The target was an NADPH-dependent FMN reductase-like domain-containing protein from Methanocorpusculum, and the binder was a nanobody. Residues are numbered sequentially along each chain shown.

Target sequence: MKYAVIYFTRSGTSRKIAEKIAKKLSVEPIEVTDNMDWDGALGYMRAAKHAMKNGAVAIQIHGQIGEADEYVVVSPMWCGKITPAIRKLLDEVPKEKVHLIVSSGGMNLKERDGYMSVLDIMKSKHNEDQLIEEFVGSLSA
Starting nanobody, the first reference: DVQLQESGGGLVQAGGSLRLSCAASGSISSIYFMGWWRQAPGKEREFVARITRSGRTVLADSVKGRFTISIDSAENTLALQMNRLKPEDTAVYYCFAVKSGIYWGQGTQVTVSS

Predicted structure:
Amino acid sequence: MKYAVIYFTRSGTSRKIAEKIAKKLSVEPIEVTDNMDWDGALGYMRAAKHAMKNGAVAIQIHGQIGEADEYVVVSPMWCGKITPAIRKLLDEVPKEKVHLIVSSGGMNLKERDGYMSVLDIMKSKHNEDQLIEEFVGSLSA
Amino acid sequence: DVQLQESGGGLVQAGGSLRLSCAASGSISSIYFMGWWRQAPGKEREFVARITRSGRTVLADSVKGRFTISIDSAENTLALQMNRLKPEDTAVYYCFAVKSGIYWGQGTQVTVSS
């Protein structure tokens, strides 16, 4: 099995998750960035607007995704949804081969259809390392 | 939330066959995929096989061509058909299910004698 690990982050939480998974899968994680300003009150309102309309944004992919059998895509949860950058990334990879991992304070992602799997990692559960180990153990690595 | 019970383990000679079963109960309607791990004494847990709701399968390279994974939806059971067994297949076999979290059972021992 050949895996790709792709993430978007603002605060570093999704980077840490992606790095742990990528290390266990013996691959380099690939960061996706945008050029948007998400900081402050205006940033939160901008994020809420994109969530309401399922908006995407232009992205940069920092690495080569290449040919993979399955993808692990790590996103923070913003306003109950994946981030606009990850929404755009999902135009570039087959969604049905994606294991989506969503980091949040304590909520489940509602829109879960079409993915190979969806795993919620909630800070309030204090079980990130356990979930990562169990999830990677469910893959052919 | 999901309860898993493995069965069908035992002692078999090399070259023989076994069929493991895993009965799933509880909140099973939202399971993304199910599969099998194994763990031999003194070794780390090893992925064996998985199957999605659509029937897509993935098998570890060490068991490809010998093991077959399937779901019996009428009985809500996962099965692992193990053929041409080798002594290195000796392990405790665990059924797992991936949903909002990862669940697994107590395991069933498989022992392959030479």
């Amino acid at each position: 099995m050949k895996y790709a690990v792709i993430y978007f982050t603002r605060s570093g939480t999704s980077r840490k998750i992606a790095e742990k998974i990528a290390k266990k899968l013996s691959v380099e994680p690939i960061e996706v960035t945008d050029n948007m300003d998400w900081d402050g009150a205006l940033g939160y309102m901008r994020a809420a607007k994109h969530a309401m309309k399922n908006g995407a944004v232009a992205i940069q992919i920092h690495g080569q995704i290449g040919e993979a059998d399955e993808y692990v895509v790590v996103s923070p949860m913003w306003c109950g949804k994946i981030t606009p950058a990850i929404r755009k990334l999902l135009d570039e990879v087959p969604k049905e081969k994606v294991h989506l991992i969503v980091s949040s304070g304590g909520m489940n992602l509602k829109e879960r259809d079409g993915y190979m799997s969806v795993l919620d990692i909630m800070k309030s559960k204090h079980n990130e390392d356990q979930l990562i180990e169990e999830f990677v153990g469910s893959l052919s690595a | 939330d999901v309860q898993l019970q493995e069965s069908g383990g035992g002692l078999v000679q090399a070259g023989g066959s076994l069929r493991l079963s895993c009965a799933a109960s509880g909140s099973i309607s939202s399971i993304y995929f199910m599969g099998w791990w194994r763990q031999a004494p003194g070794k780390e847990r090893e992925f064996v096989a998985r199957i999605t709701r659509s029937g897509r399968t993935v098998l570890a390279d060490s068991v490809k061509g010998r093991f077959t994974i399937s779901i019996d939806s009428a009985e809500n059971t996962l099965a692992l058909q193990m053929n041409r067994l080798k002594p290195e297949d000796t392990a405790v076999y665990y059924c797992f299910a991936v949903k909002s979290g990862i669940y697994w059972g107590q395991g069933t021992q498989v022992t392959v004698s030479s």

Everything here was computed, not measured: a model predicted the interfaces, and the changes in binding were judged from those predictions.

Let's talk about R50L. R50 sat in the binder's CDR2, and its side chain did three jobs: a hydrogen bond to the target's Y3, a salt bridge with the target's E70, and a hydrogen bond to the backbone of the target's S138. The replacement was predicted to hurt binding badly, so the reference stayed as it was. The model could not settle on a reliable placement for L50. The likely reason is simple: leucine has no charge to offer E70 and cannot form hydrogen bonds through its side chain.

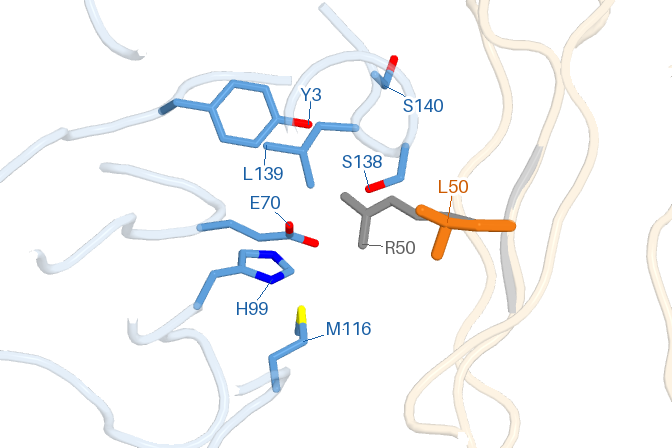
Close-up of R50L laid onto the earlier design's pose, with the old side chain in gray, the new one in orange, and target residues Y3, E70, H99, M116, S138, L139 and S140 in blue. Throughout, dashed lines are the polar contacts of just the one model drawn; the text goes by what most predictions agree on, which may be fewer bonds.

F33 was in CDR1, where its aromatic ring lay against H99, S117 and S138 of the target. The variant here was F33L. The short version: likely much worse binding, and F33 stayed in the reference. L33 kept only faint contact with those three residues. Two hydrogen bonds appeared in the binder's CDR3, one from the backbone of K99 to the target's R112 and one between the backbones of S100 and the target's D120, but they did not rescue the prediction. Leucine is smaller than phenylalanine and has no ring, so it probably left this part of the surface poorly covered.

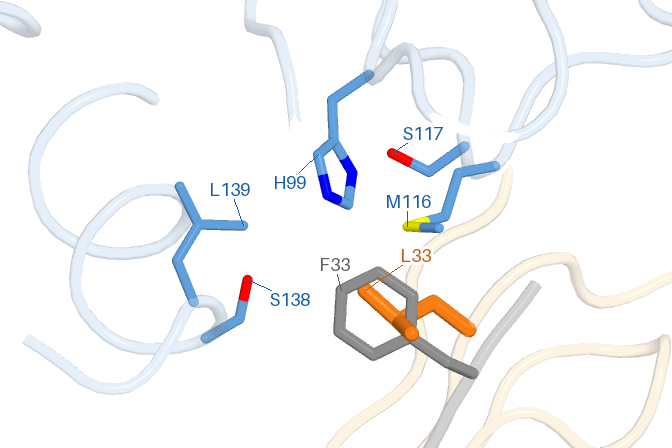
Close-up of F33L, with target residues H99, M116, S117, S138 and L139 drawn.

The next variant, F33W, went the other way in size at the same CDR1 position, starting from the same phenylalanine contacts with the target's H99, S117 and S138. Carrying F33W, the binder was probably a far weaker one than the reference, which again did not change. The model gave no dependable position for W33. Tryptophan is aromatic too, so loss of aromaticity cannot be the explanation; its extra bulk may simply not have fitted.

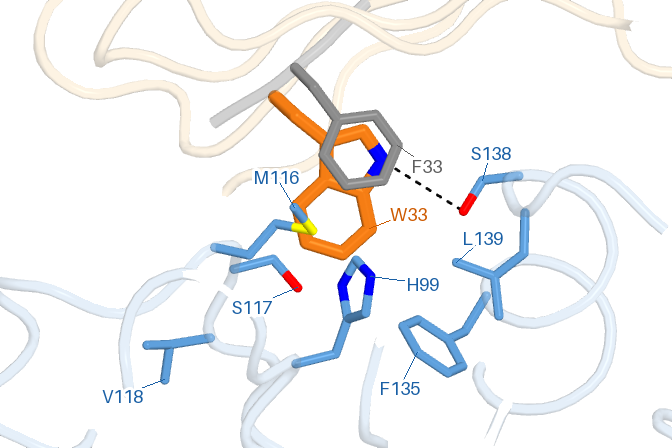
Close-up of F33W, with target residues H99, M116, S117, V118, F135, S138 and L139 drawn.

In CDR3, V98 made only light contact with the target's S117 and S138. The replacement was V98I, which adds one carbon to a side chain that stays greasy and branched. For binding to the target, it was predicted to be beneficial, and V98I was carried forward into the reference. I98 still touched lightly, but now reached V118 and F135 as well as S117 and S138. Elsewhere, the binder's T52 came up against M116, and S100 gained a hydrogen bond to N108 and a backbone-to-backbone one with D120. In exchange, Y32 lost its hydrogen bond to R112 and its contact with S117, and F33 moved off S138. A slightly larger hydrophobic side chain probably suited the spot, though the shifts around it may have mattered as much.

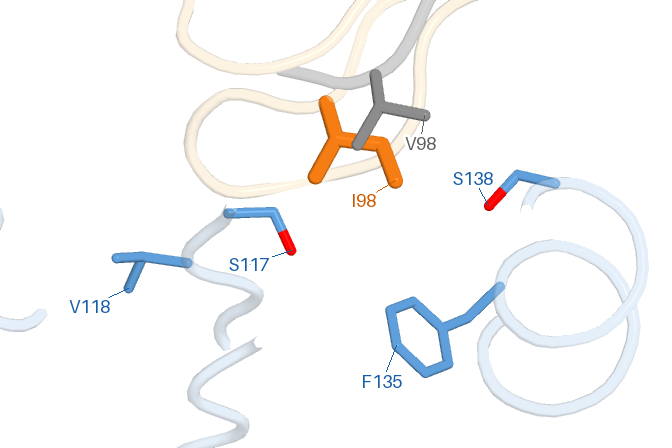
Close-up of V98I, with target residues S117, V118, F135 and S138 drawn.

F33L was then tried on the new reference, with I98 in place. Here F33 rested against the target's H99, M116 and S117. The entry for this variant read as no real change from the reference in predicted binding, and F33 was kept. L33 held only a slight contact with H99. The binder's Y32 regained its hydrogen bond to R112 and settled against M116 and S117, while S100 lost its hydrogen bonds to N108 and D120. The same replacement had looked far worse on the starting design, so its effect seemed to depend on its surroundings. Perhaps the new Y32 contacts offset what L33 gave up.

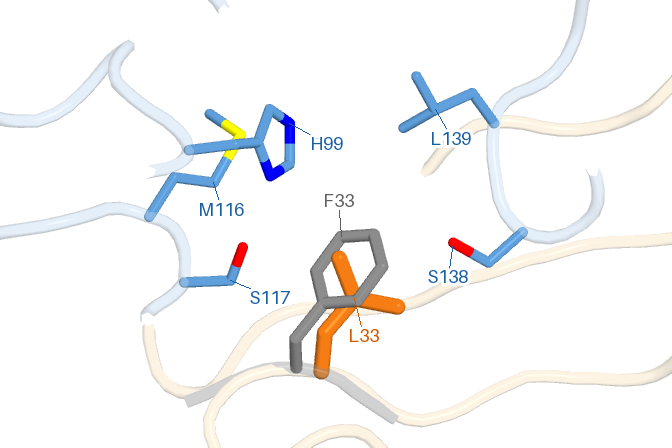
Close-up of F33L on the V98I reference, with target residues H99, M116, S117, S138 and L139 drawn.

Let's talk about V58D. V58, in CDR2, had only a light touch on the target's S140, so there seemed little contact to lose. Even so, the replacement was predicted to hurt binding badly, and V58 stayed. D58 put a negative charge close to the target's E70, which is also negative. Y32 recovered its hydrogen bond to R112 and its contact with S117, but the binder's W37 came away from E134, F47 from S138 and T52 from M116. Repulsion between the two acids is the likeliest reason.

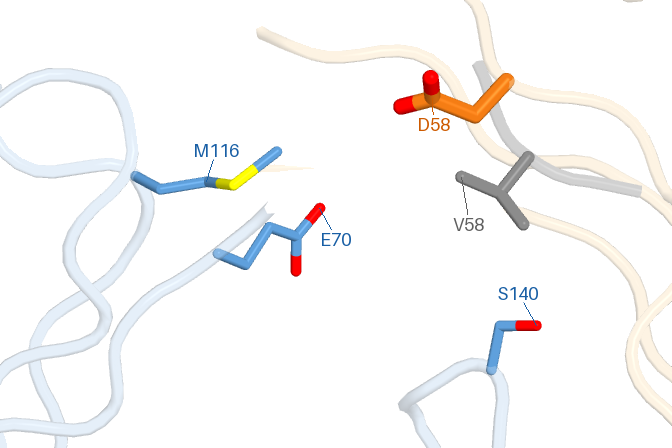
Close-up of V58D, with target residues E70, M116 and S140 drawn.

I102, in CDR3, nestled among the target's L119, L131, E134 and F135, a mostly greasy patch. The variant was I102W. The short version: likely much worse binding, with I102 retained. The model found no trustworthy placement for W102. Tryptophan is hydrophobic as well, so the probable problem was size: the larger ring system may have been too big for a space that isoleucine already filled.

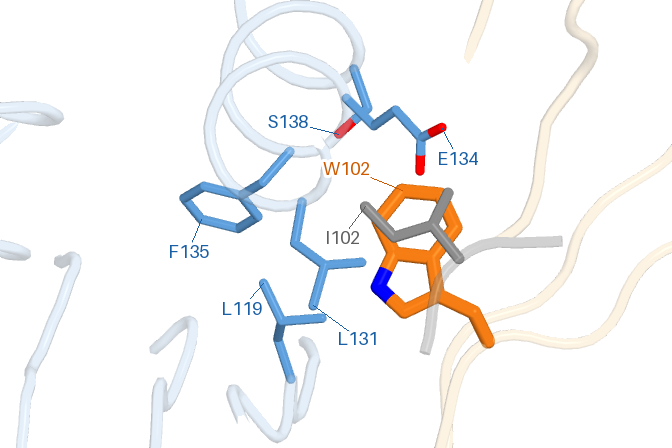
Close-up of I102W, with target residues L119, L131, E134, F135 and S138 drawn.

Y32, in CDR1, lay against the target's R112 and formed a hydrogen bond to D113. The replacement was Y32D, trading a large aromatic side chain for a short, negatively charged one. Carrying Y32D, the binder was probably stronger than the reference, and D32 was carried forward. D32 sat against S117, and its side chain formed a hydrogen bond to the backbone of V118. The binder's F33 regained its contact with S138, while W37 lost E134. A compact polar side chain probably suited this stretch of exposed backbone.

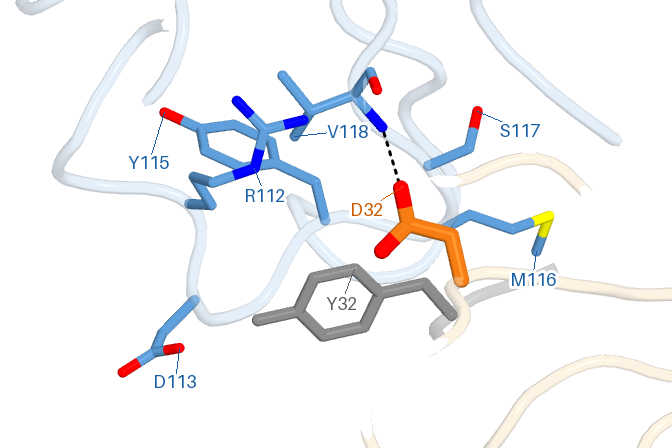
Close-up of Y32D, with target residues R112, D113, Y115, M116, S117 and V118 drawn.

F96, in CDR3, pressed against the target's S138. The variant was F96L. For binding to the target, it was predicted to be about neutral, and F96 stayed. L96 had a weaker hold on S138, as expected of a smaller side chain. At the same time, the binder's W37 gained a hydrogen bond to S138 and R50 gained one to Y3, which may have made up the difference.

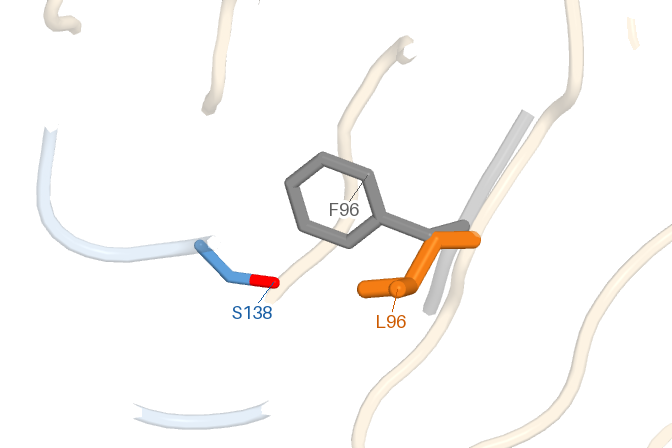
Close-up of F96L, with target residue S138 drawn.

At position 33 in CDR1, the reference, now carrying I98 and D32, still had phenylalanine, which touched the target's H99, S117 and S138. The replacement was F33M. Its entry was a predicted improvement on the reference, and M33 was carried forward. M33 itself kept only H99. Around it, the binder's W37 returned to E134, R50 regained its side-chain hydrogen bond to the backbone of S138, and R56 came up against M116; W104 lost its hydrogen bond to E134 and its contact there. Methionine is slim and flexible, and it may have let its neighbors settle better, though the contacts do not prove it.

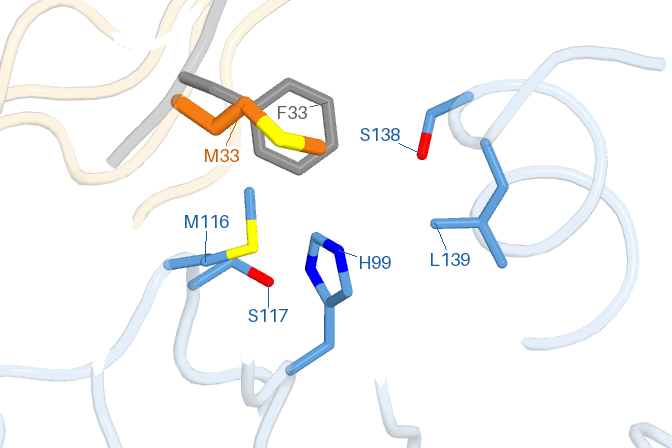
Close-up of F33M, with target residues H99, M116, S117, S138 and L139 drawn.

Let's talk about S100G. S100, in CDR3, used its side chain for hydrogen bonds to the target's N108 and D120, and its backbone for hydrogen bonds with the backbones of V118 and D120. The replacement was predicted to leave binding about the same, so S100 stayed. Glycine has no side chain to form the first pair, but both backbone bonds remained. They probably did most of the useful work here.

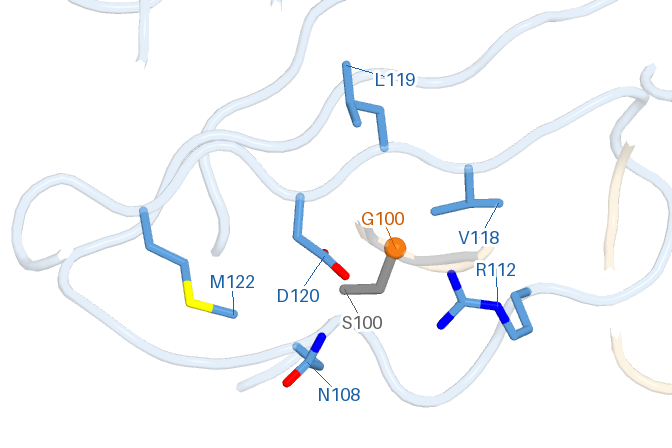
Close-up of S100G, with target residues N108, R112, V118, L119, D120 and M122 drawn.

R56, in CDR2, lay against the target's M116. The variant was R56Y. The short version: likely no real change, and R56 was kept. Y56 rested against M116 too. Both side chains are long enough to cover a greasy methionine, which probably explains the tie.

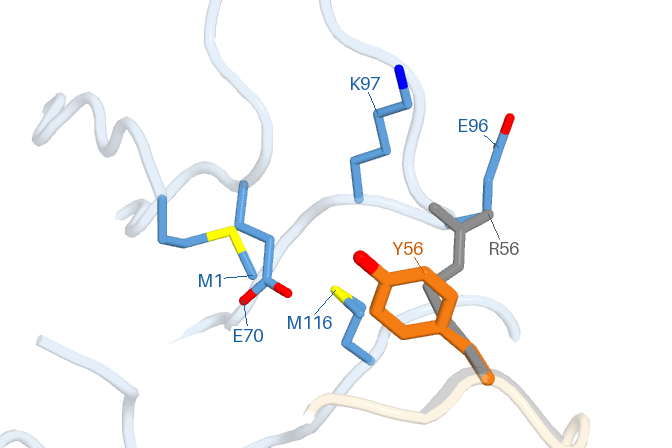
Close-up of R56Y, with target residues M1, E70, E96, K97 and M116 drawn.

K99, in CDR3, came only lightly near the target's R112 and V118. The replacement was K99D, a reversal of charge. Carrying it, the binder was probably about as strong as the reference, and K99 stayed. D99 formed a salt bridge with R112, as opposite charges can, and the binder's M33 picked up contact with S117. The contacts do not explain why these gains brought no predicted benefit.

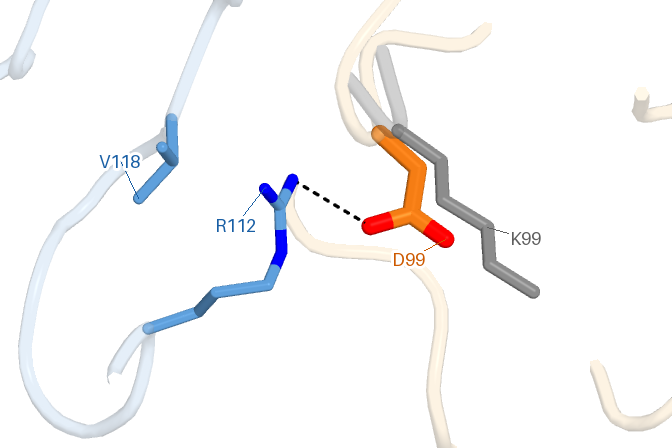
Close-up of K99D, with target residues R112 and V118 drawn.

At position 100, serine's side chain was hydrogen-bonded to the target's N108 and D120, with backbone bonds to V118 and D120. This variant was S100I. For binding, it was predicted to be about neutral, and S100 stayed. I100 lay against N108 and D120 without side-chain hydrogen bonds, and only the backbone bond with D120 remained. The added bulk probably made up for the lost polar contacts.

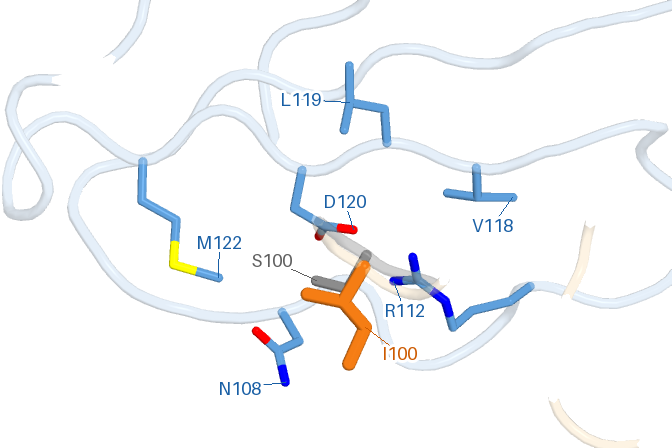
Close-up of S100I, with target residues N108, R112, V118, L119, D120 and M122 drawn.

S30, in CDR1, had no steady contact with the target. The replacement was S30N. Its entry was about no change from the reference in predicted binding, and S30 was kept. N30 found no steady contact either. A swap between two polar residues away from the interface would be expected to matter little.

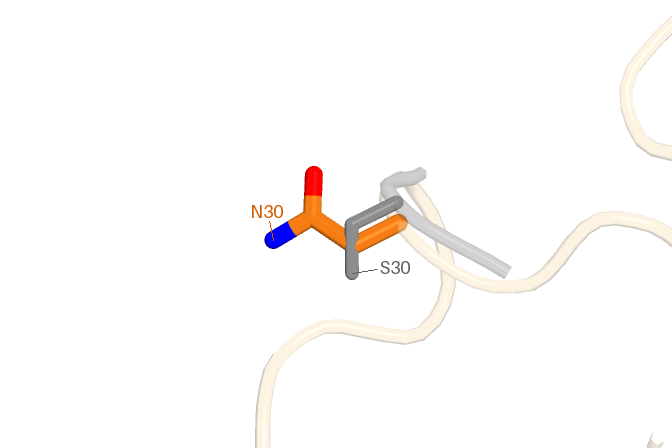
Close-up of S30N, with no target residue near enough to be drawn.

Let's talk about S100K, which replaced the same serine, with its side-chain bonds to the target's N108 and D120 and its backbone bonds to V118 and D120, by a long, positively charged residue. It was predicted to leave binding about the same, and S100 stayed. K100 lay along N108 and R112 and kept the backbone bond with D120. That bond survived every replacement tried here, which may be why the side chain mattered so little.

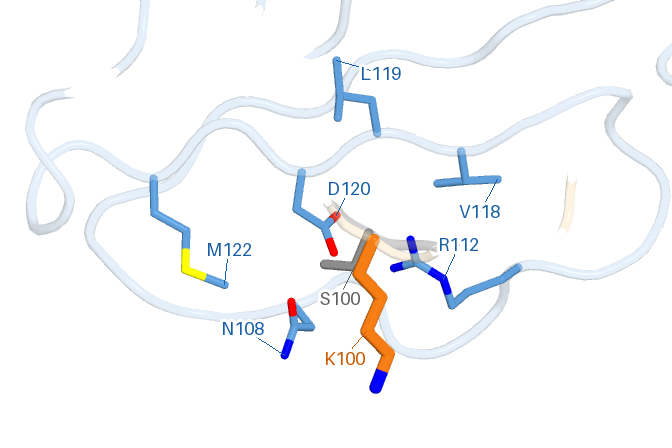
Close-up of S100K, with target residues N108, R112, V118, L119, D120 and M122 drawn.

D32, in CDR1, touched the target's S117 and used its side chain to hydrogen-bond to the backbone of V118. The variant was D32Q. The short version: likely no real change, and D32 was kept. Q32 held the bond to V118's backbone, added one to the backbone of R112, and lay against S117 and V118, while the binder's M33 also reached S117. Since uncharged glutamine did about as well, hydrogen bonding probably counted for more here than negative charge.

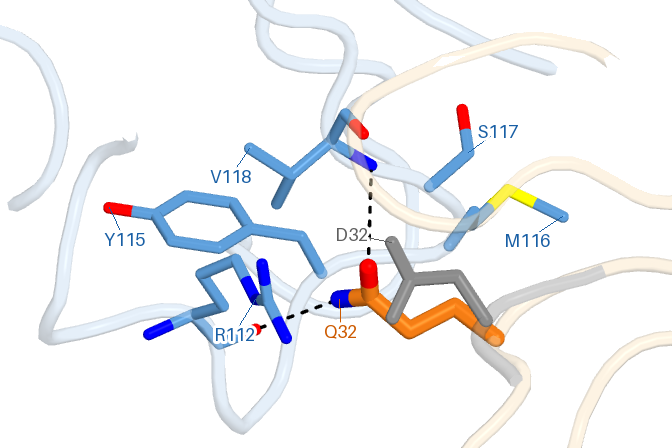
Close-up of D32Q, with target residues R112, Y115, M116, S117 and V118 drawn.

G101, in CDR3, made slight contact with the target's L119. The replacement was G101T. Carrying it, the binder was probably no different from the reference, and G101 stayed. T101 grazed L119 and L131. Contacts that faint probably added too little to register.

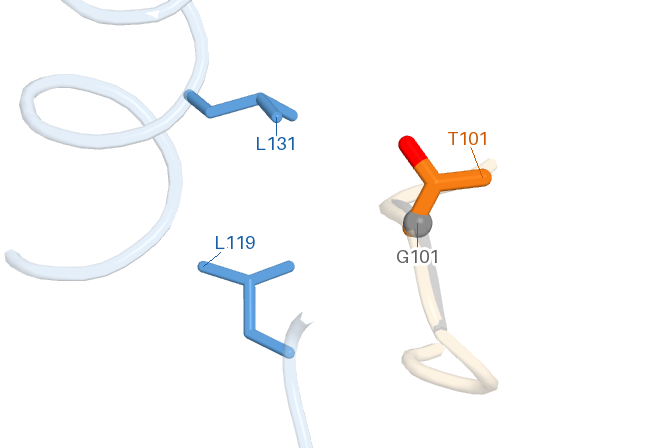
Close-up of G101T, with target residues L119 and L131 drawn.

That was the last variant. The overall best was the reference carrying V98I, Y32D and F33M, and it was predicted to bind far better than the starting nanobody.

Final nanobody: DVQLQESGGGLVQAGGSLRLSCAASGSISSIDMMGWWRQAPGKEREFVARITRSGRTVLADSVKGRFTISIDSAENTLALQMNRLKPEDTAVYYCFAIKSGIYWGQGTQVTVSS

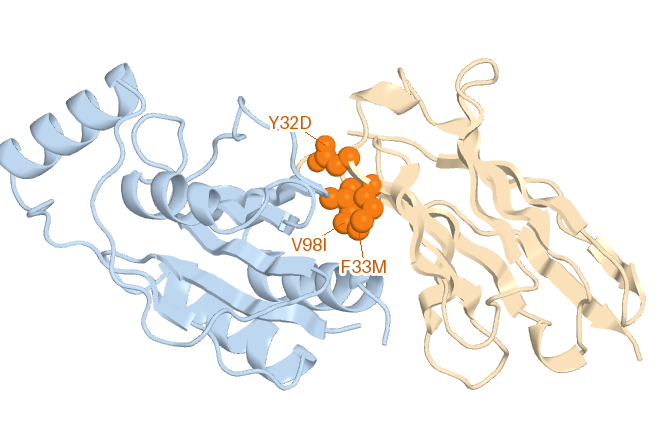
The whole final complex, with the target in pale blue, the binder in pale orange, and the side chains that differ from the start as orange spheres.

So what did the predictions favor against this target?

First, a positive, hydrogen-bonding side chain at position 50. R50 answered the target's E70, Y3 and the backbone of S138, and leucine there was predicted to be very costly. The same E70 argues against placing an acid at position 58.

Second, a hydrophobic side chain of the right size at position 102, among L119, L131, E134 and F135. Isoleucine suited it; tryptophan did not. At 98, isoleucine was favored over valine.

Third, a compact polar residue at position 32 that can hydrogen-bond to the backbone of V118. Aspartate was favored over tyrosine, and glutamine looked equivalent to aspartate.

Position 33, facing H99, needs more caution. Tryptophan was strongly disfavored and methionine favored, but each was tried on a different background, and leucine went from far worse to about even once I98 was present.

Finally, positions 30, 56, 96, 99, 100 and 101 tolerated the replacements tried. At 100, keeping the backbone bond with D120 seems wiser than perfecting the side chain. K99D carries a broader caution: a new salt bridge did not guarantee a better prediction.